Designing a minibinder against PncC

A tyrosine, flanked by a valine and an arginine on one helix, marks the site considered here on PncC, a bacterial nicotinamide-nucleotide amidohydrolase. Its partner is a helical minibinder of 75 residues. Every structure and outcome below is a computed estimate of the interface, untested by experiment.

Target sequence: MSNITHVLADKLTALGWMMATAESCTGGLIAAQCTDSPGSSRWFDRGLVTYSNAAKSELLGVEPSLIAAHGAVSEEVARAMALGAVYRTQARAAVSVTGIAGPDGGSDAKPVGTVWFAWCIDGLVYSECKLFTGTRQDVRQASCVHALQALIQRLPVQT

Starting binder: SRSLRILELMRRYENGEPLTVSEVLYLAAQSPRAREQFDKHKRDRGVEFGLGSPEERREILKEIVDILLEYVLAE

The predicted pose of the binder on its target:
């Protein structure tokens, strides 16, 4: 994890960018990992923990009708969360995570371990669904690692 | 193409159509001047950024679209 955040810090600092997080099922773990590094205030702007549907709308501007139509754990909501995190903050890049960490809350269509991610990077949005195995803690931790690794991969190289 | 996407969004704005947060961010990213104007708008609103209302998006877009029109025509 510390190697991941060092690479992330180097890339964002080189771009002159800040990042933000929009977290649901991870409960703030991604922000905690980012801020564990000394000097993170130079590249980490804020974490928005939107655990309830109302919080997604109030803090990130996710339309209530979008949540009603697709559910909170969905590509559509993950993308809206990431966009909101960029629009509502000083960040030029954001990652959003919404999922079912378990042990309850799954369904046939969205089993426990289903996690939607989105990355908004200077106006471009990417999304991905992962199905993690293991305990609630395993799902949450794997989500944190993937969110940051995939963000690193999607950040532009300075030319 | 990128130019066609920019022109499509600008035409939708000119026709009074609301653009999404994603579309505003996309346009802002198309030039350094457009992004600076977007960032200035955010700074002027302080710690409470707009909620992404259609009205807020139109205010931001007015300045961005003017910049992008000059930028696209210059290229």

At the start, the binder's second helix lies against target Leu83, Val86, Tyr87, Asp122 and Leu124. Its third helix reaches target Gln90 and Arg92, and the following loop meets target Arg88. Every swap is in the binder, and each trial is built on and compared with the running best, initially this design.

What does p.Ala29Ser do in the second helix? Prediction: little changes. Alanine rests against target Asp122, while serine, with its added hydroxyl, hydrogen-bonds to that residue's backbone. The bond may only repay the cost of taking a polar group out of water. Ala29 stays.

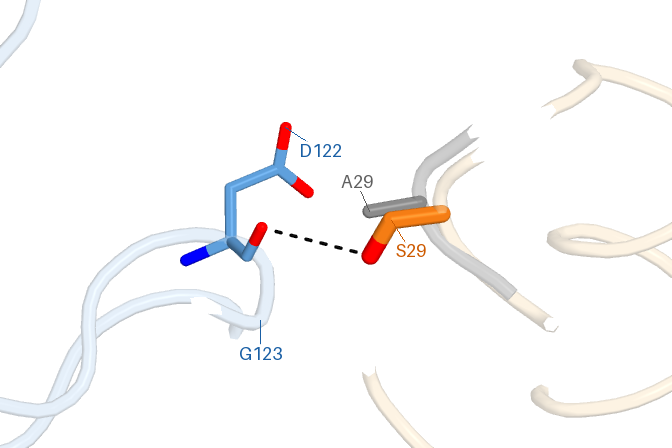
The p.Ala29Ser swap, with the old side chain gray, the new one orange, and target Asp122 and Gly123 blue. Only one of the repeated predictions is pictured each time, with dashes for its possible hydrogen bonds; some don't hold up in repeat predictions, and the text doesn't count them.

How does p.Asp39Phe fare in the third helix? Prediction: a gain. Aspartate has no lasting target contact, whereas phenylalanine meets target Val86, Arg92, Asp122 and Gly123. The binder shifts, loosening parts of its second helix but forming a salt bridge from its Glu36 to target Arg92. The ring probably helps by covering surface that the short, charged side chain leaves open. Phe39 is carried forward.

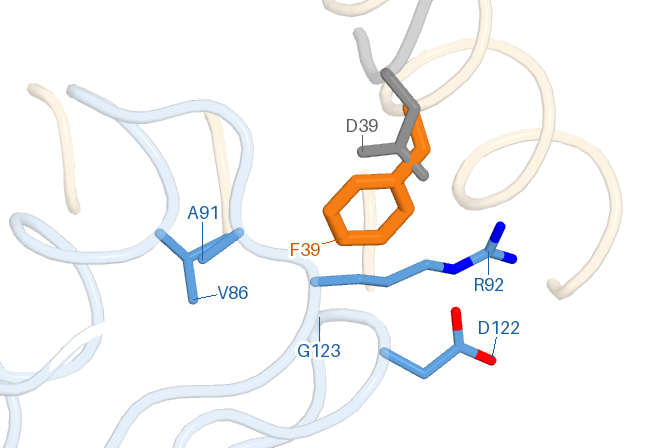
The p.Asp39Phe swap near target Val86, Arg92, Asp122 and Gly123, with the old binder laid onto the new pose.

What follows from p.Leu25Phe in the second helix? Prediction: the gain is large. In the current pose leucine touches only target Leu83, while phenylalanine also reaches Val86, Tyr87 and Gly123. Binder Lys42 trades a backbone hydrogen bond at target Ala91 for one at Tyr87. The broad ring appears to fill the space between the target's helix and its neighbouring loop. Phe25 joins the running best.

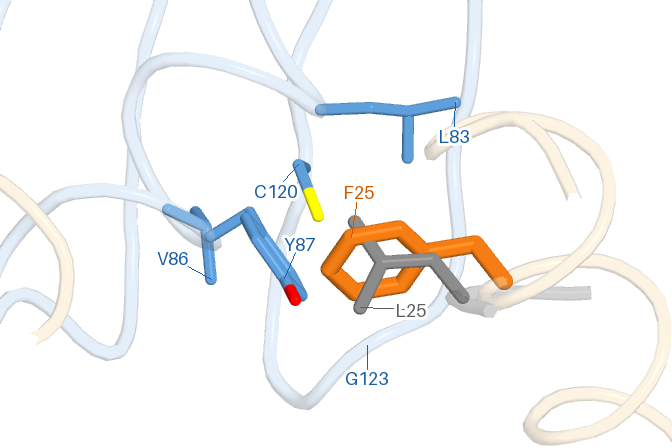
The p.Leu25Phe swap among target Leu83, Val86, Tyr87 and Gly123.

What if p.Phe25Leu is paired with p.Phe49Tyr in the loop? Prediction: about level. Leu25 keeps target Leu83 and Tyr87 but gives up Val86 and Gly123, and Tyr49 keeps target Tyr87 but leaves Arg88. Tyrosine might offset the smaller residue at position 25, although the contacts do not explain how. Neither swap is kept.

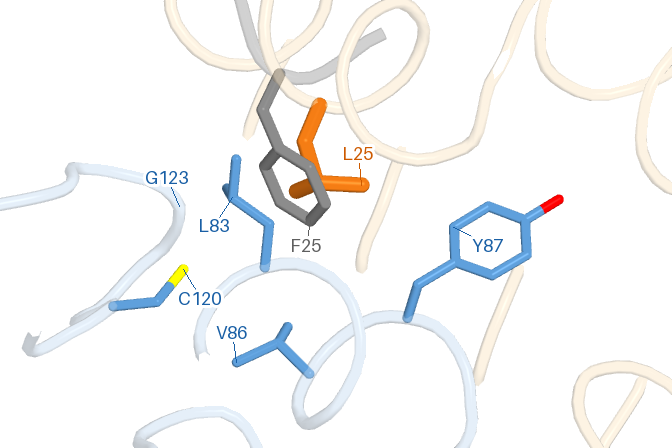
The p.Phe25Leu swap beside target Leu83, Val86, Tyr87 and Gly123.

How do p.Ser22Leu and p.Phe39Arg, in the second and third helices, do together? Prediction: a large loss. Beforehand, Ser22 grazes target Ala80 and Leu83, and Phe39 lies against a patch that includes target Arg92. The variant cannot be placed reliably, so its contacts are unknown. Repulsion between the arginines is plausible, but crowding by leucine could also contribute. Both swaps are dropped.

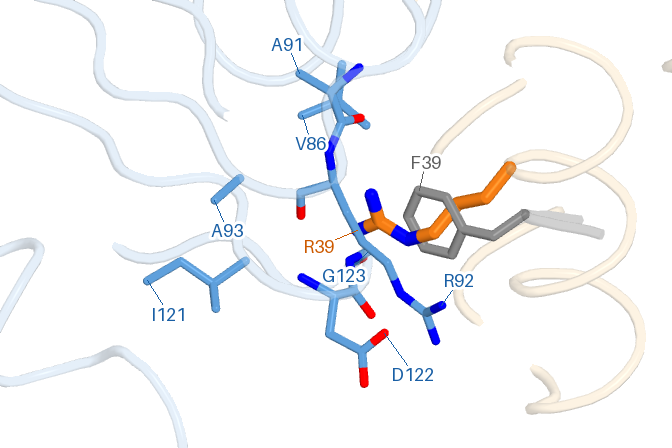
The p.Phe39Arg swap, laid onto the earlier design's pose, near target Val86, Arg92 and Asp122.

Where do p.Val24Ala and p.Phe25Tyr, neighbours in the second helix, lead? Prediction: to a large loss. Ala24 lacks valine's faint contact with target Tyr87. Tyr25 hydrogen-bonds to the Tyr87 backbone but no longer meets target Val86 or Gly123, and binder Lys42 loses its own bond to that backbone. The hydroxyl may fit poorly here, though the effect of alanine cannot be separated out. The running best stands.

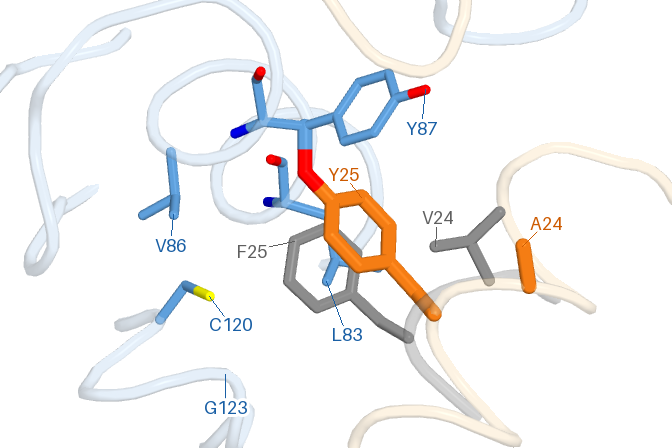
The p.Phe25Tyr and p.Val24Ala swaps with target Leu83, Val86, Tyr87 and Gly123.

What comes of p.Phe49Val with p.Gly50Trp in the loop? Prediction: the pair brings a large loss. Phe49 lies against target Tyr87 and Arg88, while valine holds neither. Position 50 goes from skimming Arg88 to skimming Tyr87, despite its new bulk. Valine's short reach or the removal of glycine's flexibility could be responsible, and both swaps are discarded.

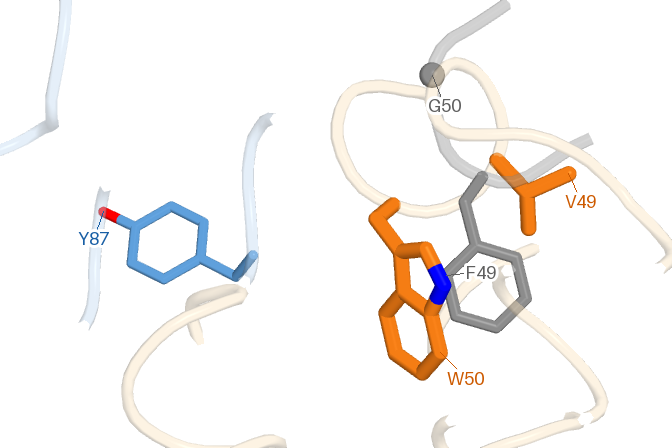
The p.Phe49Val and p.Gly50Trp swaps near target Tyr87, with the old binder laid onto the new pose.

And p.Gly50Thr alone? Prediction: no appreciable change. Threonine settles against target Arg88, which glycine only brushes. The loop therefore seems able to accept a small side chain here, without profiting from the added contact. Gly50 remains.

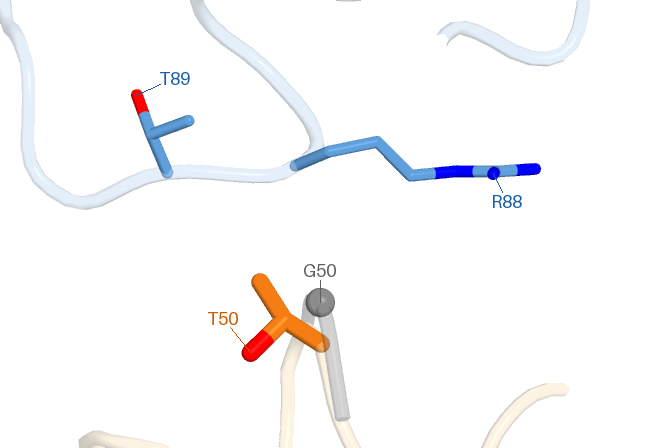
The p.Gly50Thr swap next to target Arg88 and Thr89.

How does the same loop respond to p.Phe49Leu? Prediction: neither gain nor loss. Leucine lets go of target Arg88 but stays on Tyr87, which binder Ile64 now touches too. An aromatic ring appears dispensable if a nonpolar side chain still reaches the target. The running best keeps Phe49.

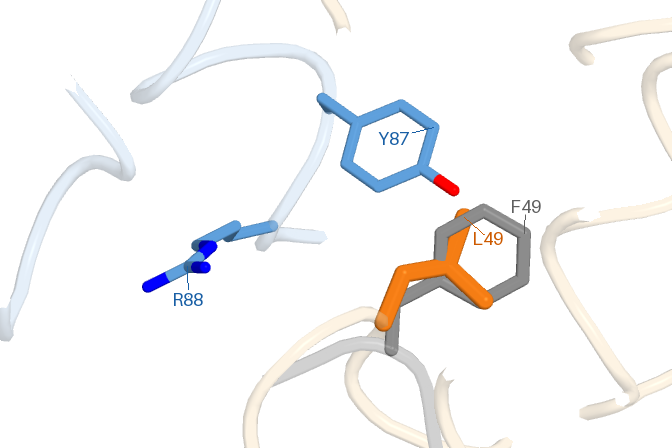
The p.Phe49Leu swap beside target Tyr87 and Arg88.

What happens with p.Val21Ala in the second helix and p.Leu61Tyr in the fourth? Prediction: a large loss results. Valine spans target Leu83 and Tyr87, but alanine reaches only Tyr87. Tyr61 makes fuller contact with Tyr87 than leucine does. Uncovering Leu83 may be costly, or the bulky tyrosine may strain the binder; the pair leaves this open. Neither is retained.

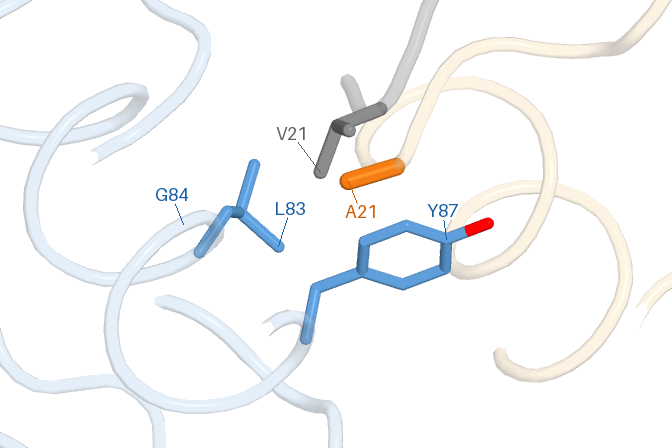
The p.Val21Ala swap facing target Leu83, Gly84 and Tyr87.

What is the effect of p.Lys42Val in the third helix? Prediction: the loss is large. Lysine hydrogen-bonds to the backbone of target Val86, Tyr87 and Thr89, and its own backbone bonds to target Gln90. With valine, no dependable pose emerges. Carbonyl oxygens exposed at the end of a helix suit lysine's positive tip, so the swap probably removes an anchor that a short hydrocarbon cannot replace. Lys42 stays.

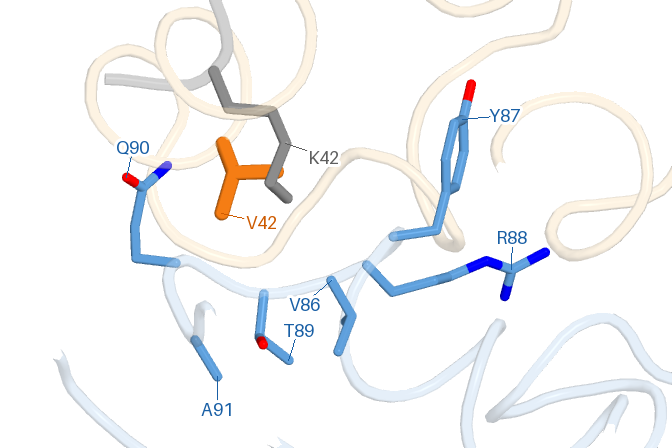
The p.Lys42Val swap, laid onto the earlier design's pose, with target Val86 through Ala91.

How about p.Arg35Trp, earlier in that helix? Prediction: another large loss. Arginine hydrogen-bonds to the backbone of target Asp122 and lies along Gly123 and Leu124. Where the tryptophan variant sits is uncertain. A rigid double ring presumably cannot reproduce arginine's slender reach and polar end. Arg35 is retained.

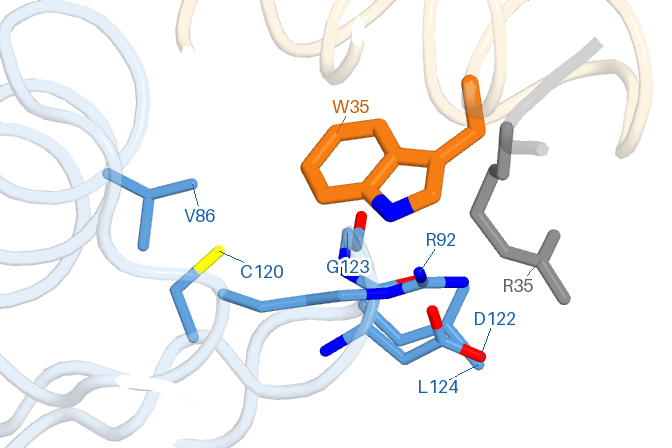
The p.Arg35Trp swap, laid onto the earlier design's pose, near target Asp122, Gly123 and Leu124.

What do p.Val21Ile and p.Ser22Pro bring at the beginning of the second helix? Prediction: together they yield a gain. Isoleucine keeps valine's contacts with target Leu83 and Tyr87 and adds Gly84. Proline sits against target Ala80 and Leu83, which serine hardly reaches. Both add nonpolar surface, and proline is often comfortable in a helix's first turn, so either could account for the result. Both are carried forward.

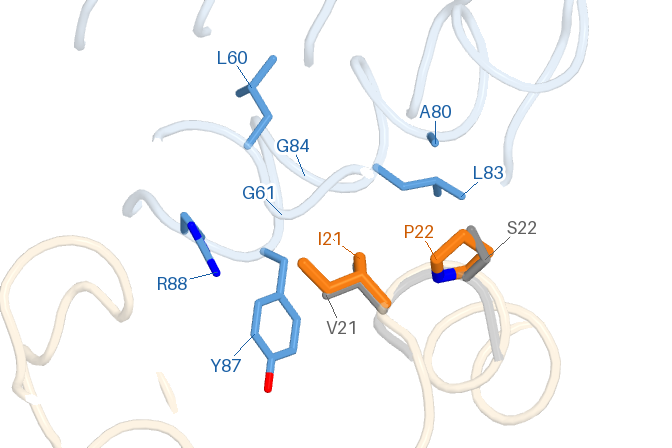
The p.Val21Ile and p.Ser22Pro swaps with target Ala80, Leu83, Gly84 and Tyr87.

Back in the loop, what does p.Phe49Gln do? Prediction: it causes a large loss. Phenylalanine now leans on target Arg88, whereas glutamine finds no stable partner. The binder shifts, and its Ile21 leaves target Leu83 and Gly84. Since leucine is tolerated here, the likely problem is glutamine's polar amide more than the missing ring. The swap is set aside.

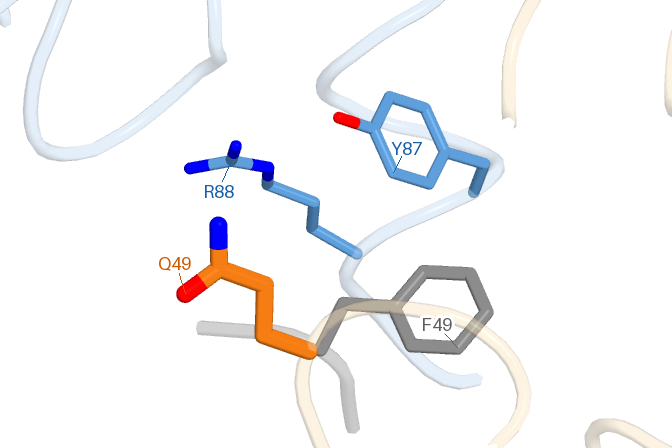
The p.Phe49Gln swap near target Tyr87 and Arg88.

How does p.Phe38Tyr in the third helix combine with p.Phe49Met? Prediction: the design holds steady. Tyr38 preserves the contact with target Tyr87, and Met49 the one with target Arg88. Long, nonpolar methionine seems a workable substitute for the ring. Both phenylalanines remain in the running best.

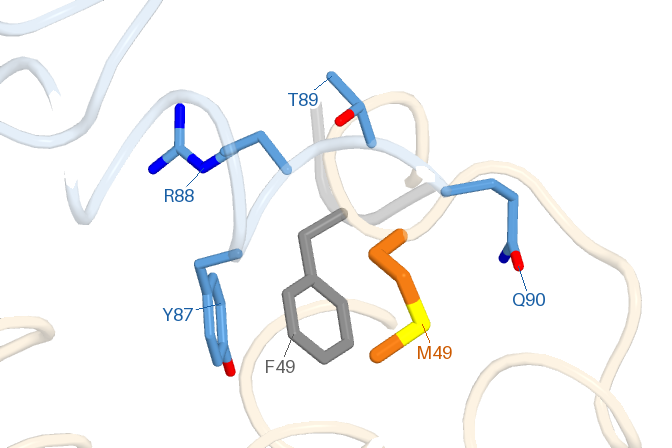
The p.Phe49Met swap alongside target Tyr87, Arg88, Thr89 and Gln90.

What does p.Phe25Leu do by itself? Prediction: a loss. Leucine holds on to target Leu83 but gives up Val86, Tyr87 and Gly123, and binder Lys42 loses its bond to the Tyr87 backbone. This supports the idea that the ring fills space leucine cannot. The earlier level result involves Tyr49 and different residues at binder positions 21 and 22, so context may matter. Phe25 stays.

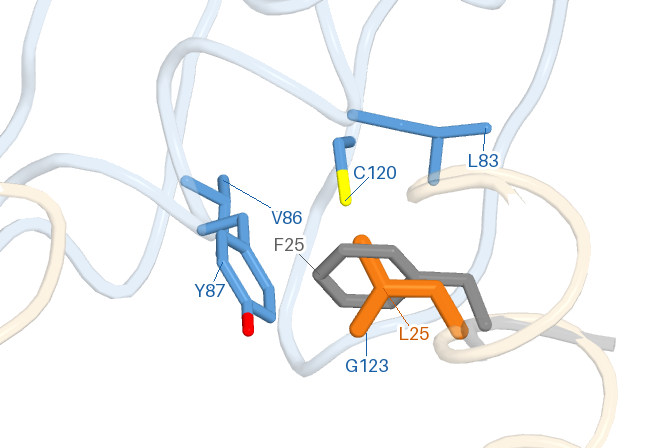
The lone p.Phe25Leu swap among target Leu83, Val86, Tyr87 and Gly123.

What happens when p.Phe25Ala accompanies p.Glu36Asp in the third helix? Prediction: this too is a loss. Alanine touches target Leu83 and Tyr87 but misses Val86 and Gly123. Asp36 preserves the salt bridge to target Arg92 while bringing its negative charge near target Asp122. Reduced packing and repulsion may each contribute. Neither swap is adopted.

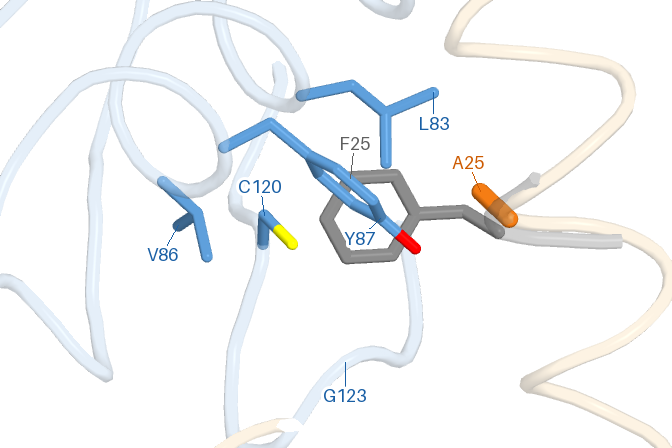
The p.Phe25Ala swap with target Leu83, Val86, Tyr87 and Gly123.

The best design overall carries p.Val21Ile, p.Ser22Pro, p.Leu25Phe and p.Asp39Phe. It shows a large predicted gain over the start, and its interface is modelled with confidence.

Final binder: SRSLRILELMRRYENGEPLTIPEVFYLAAQSPRAREQFFKHKRDRGVEFGLGSPEERREILKEIVDILLEYVLAE

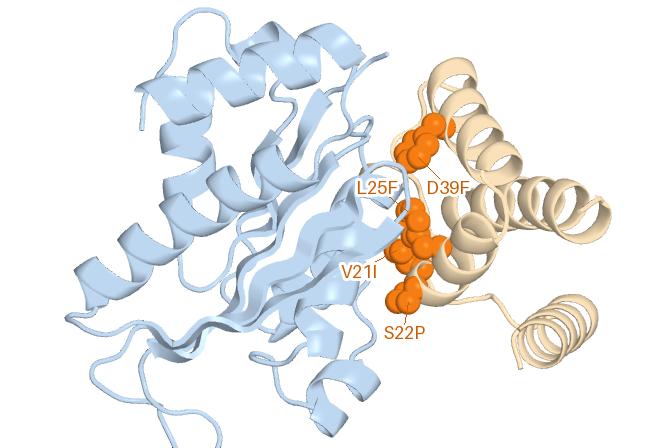
The whole final complex, with the target pale blue, the binder pale orange, and side chains that differ from the start as orange spheres.

The predictions favor nonpolar cover over the target's Leu83, Val86 and Tyr87, extending to its loop at Gly123. Phenylalanines at binder positions 25 and 39 supply this, each with support from a single swap. Isoleucine at 21 and proline at 22, favored as a pair, extend the cover to target Gly84 and Ala80. Binder position 49 appears to need a sizeable, mostly nonpolar side chain that reaches target Tyr87 or Arg88: phenylalanine and leucine serve, as do methionine and tyrosine in the pairs tried.

Around that patch, the predictions favor long, positive side chains that hydrogen-bond to the target's backbone, namely binder Lys42 and Arg35. They disfavor valine at 42, tryptophan at 35, glutamine at 49 and a lone return to leucine at 25. Arginine at 39, tyrosine or alanine at 25, alanine at 21 and valine at 49 also look best avoided, although each of those predicted losses is shared with a second swap.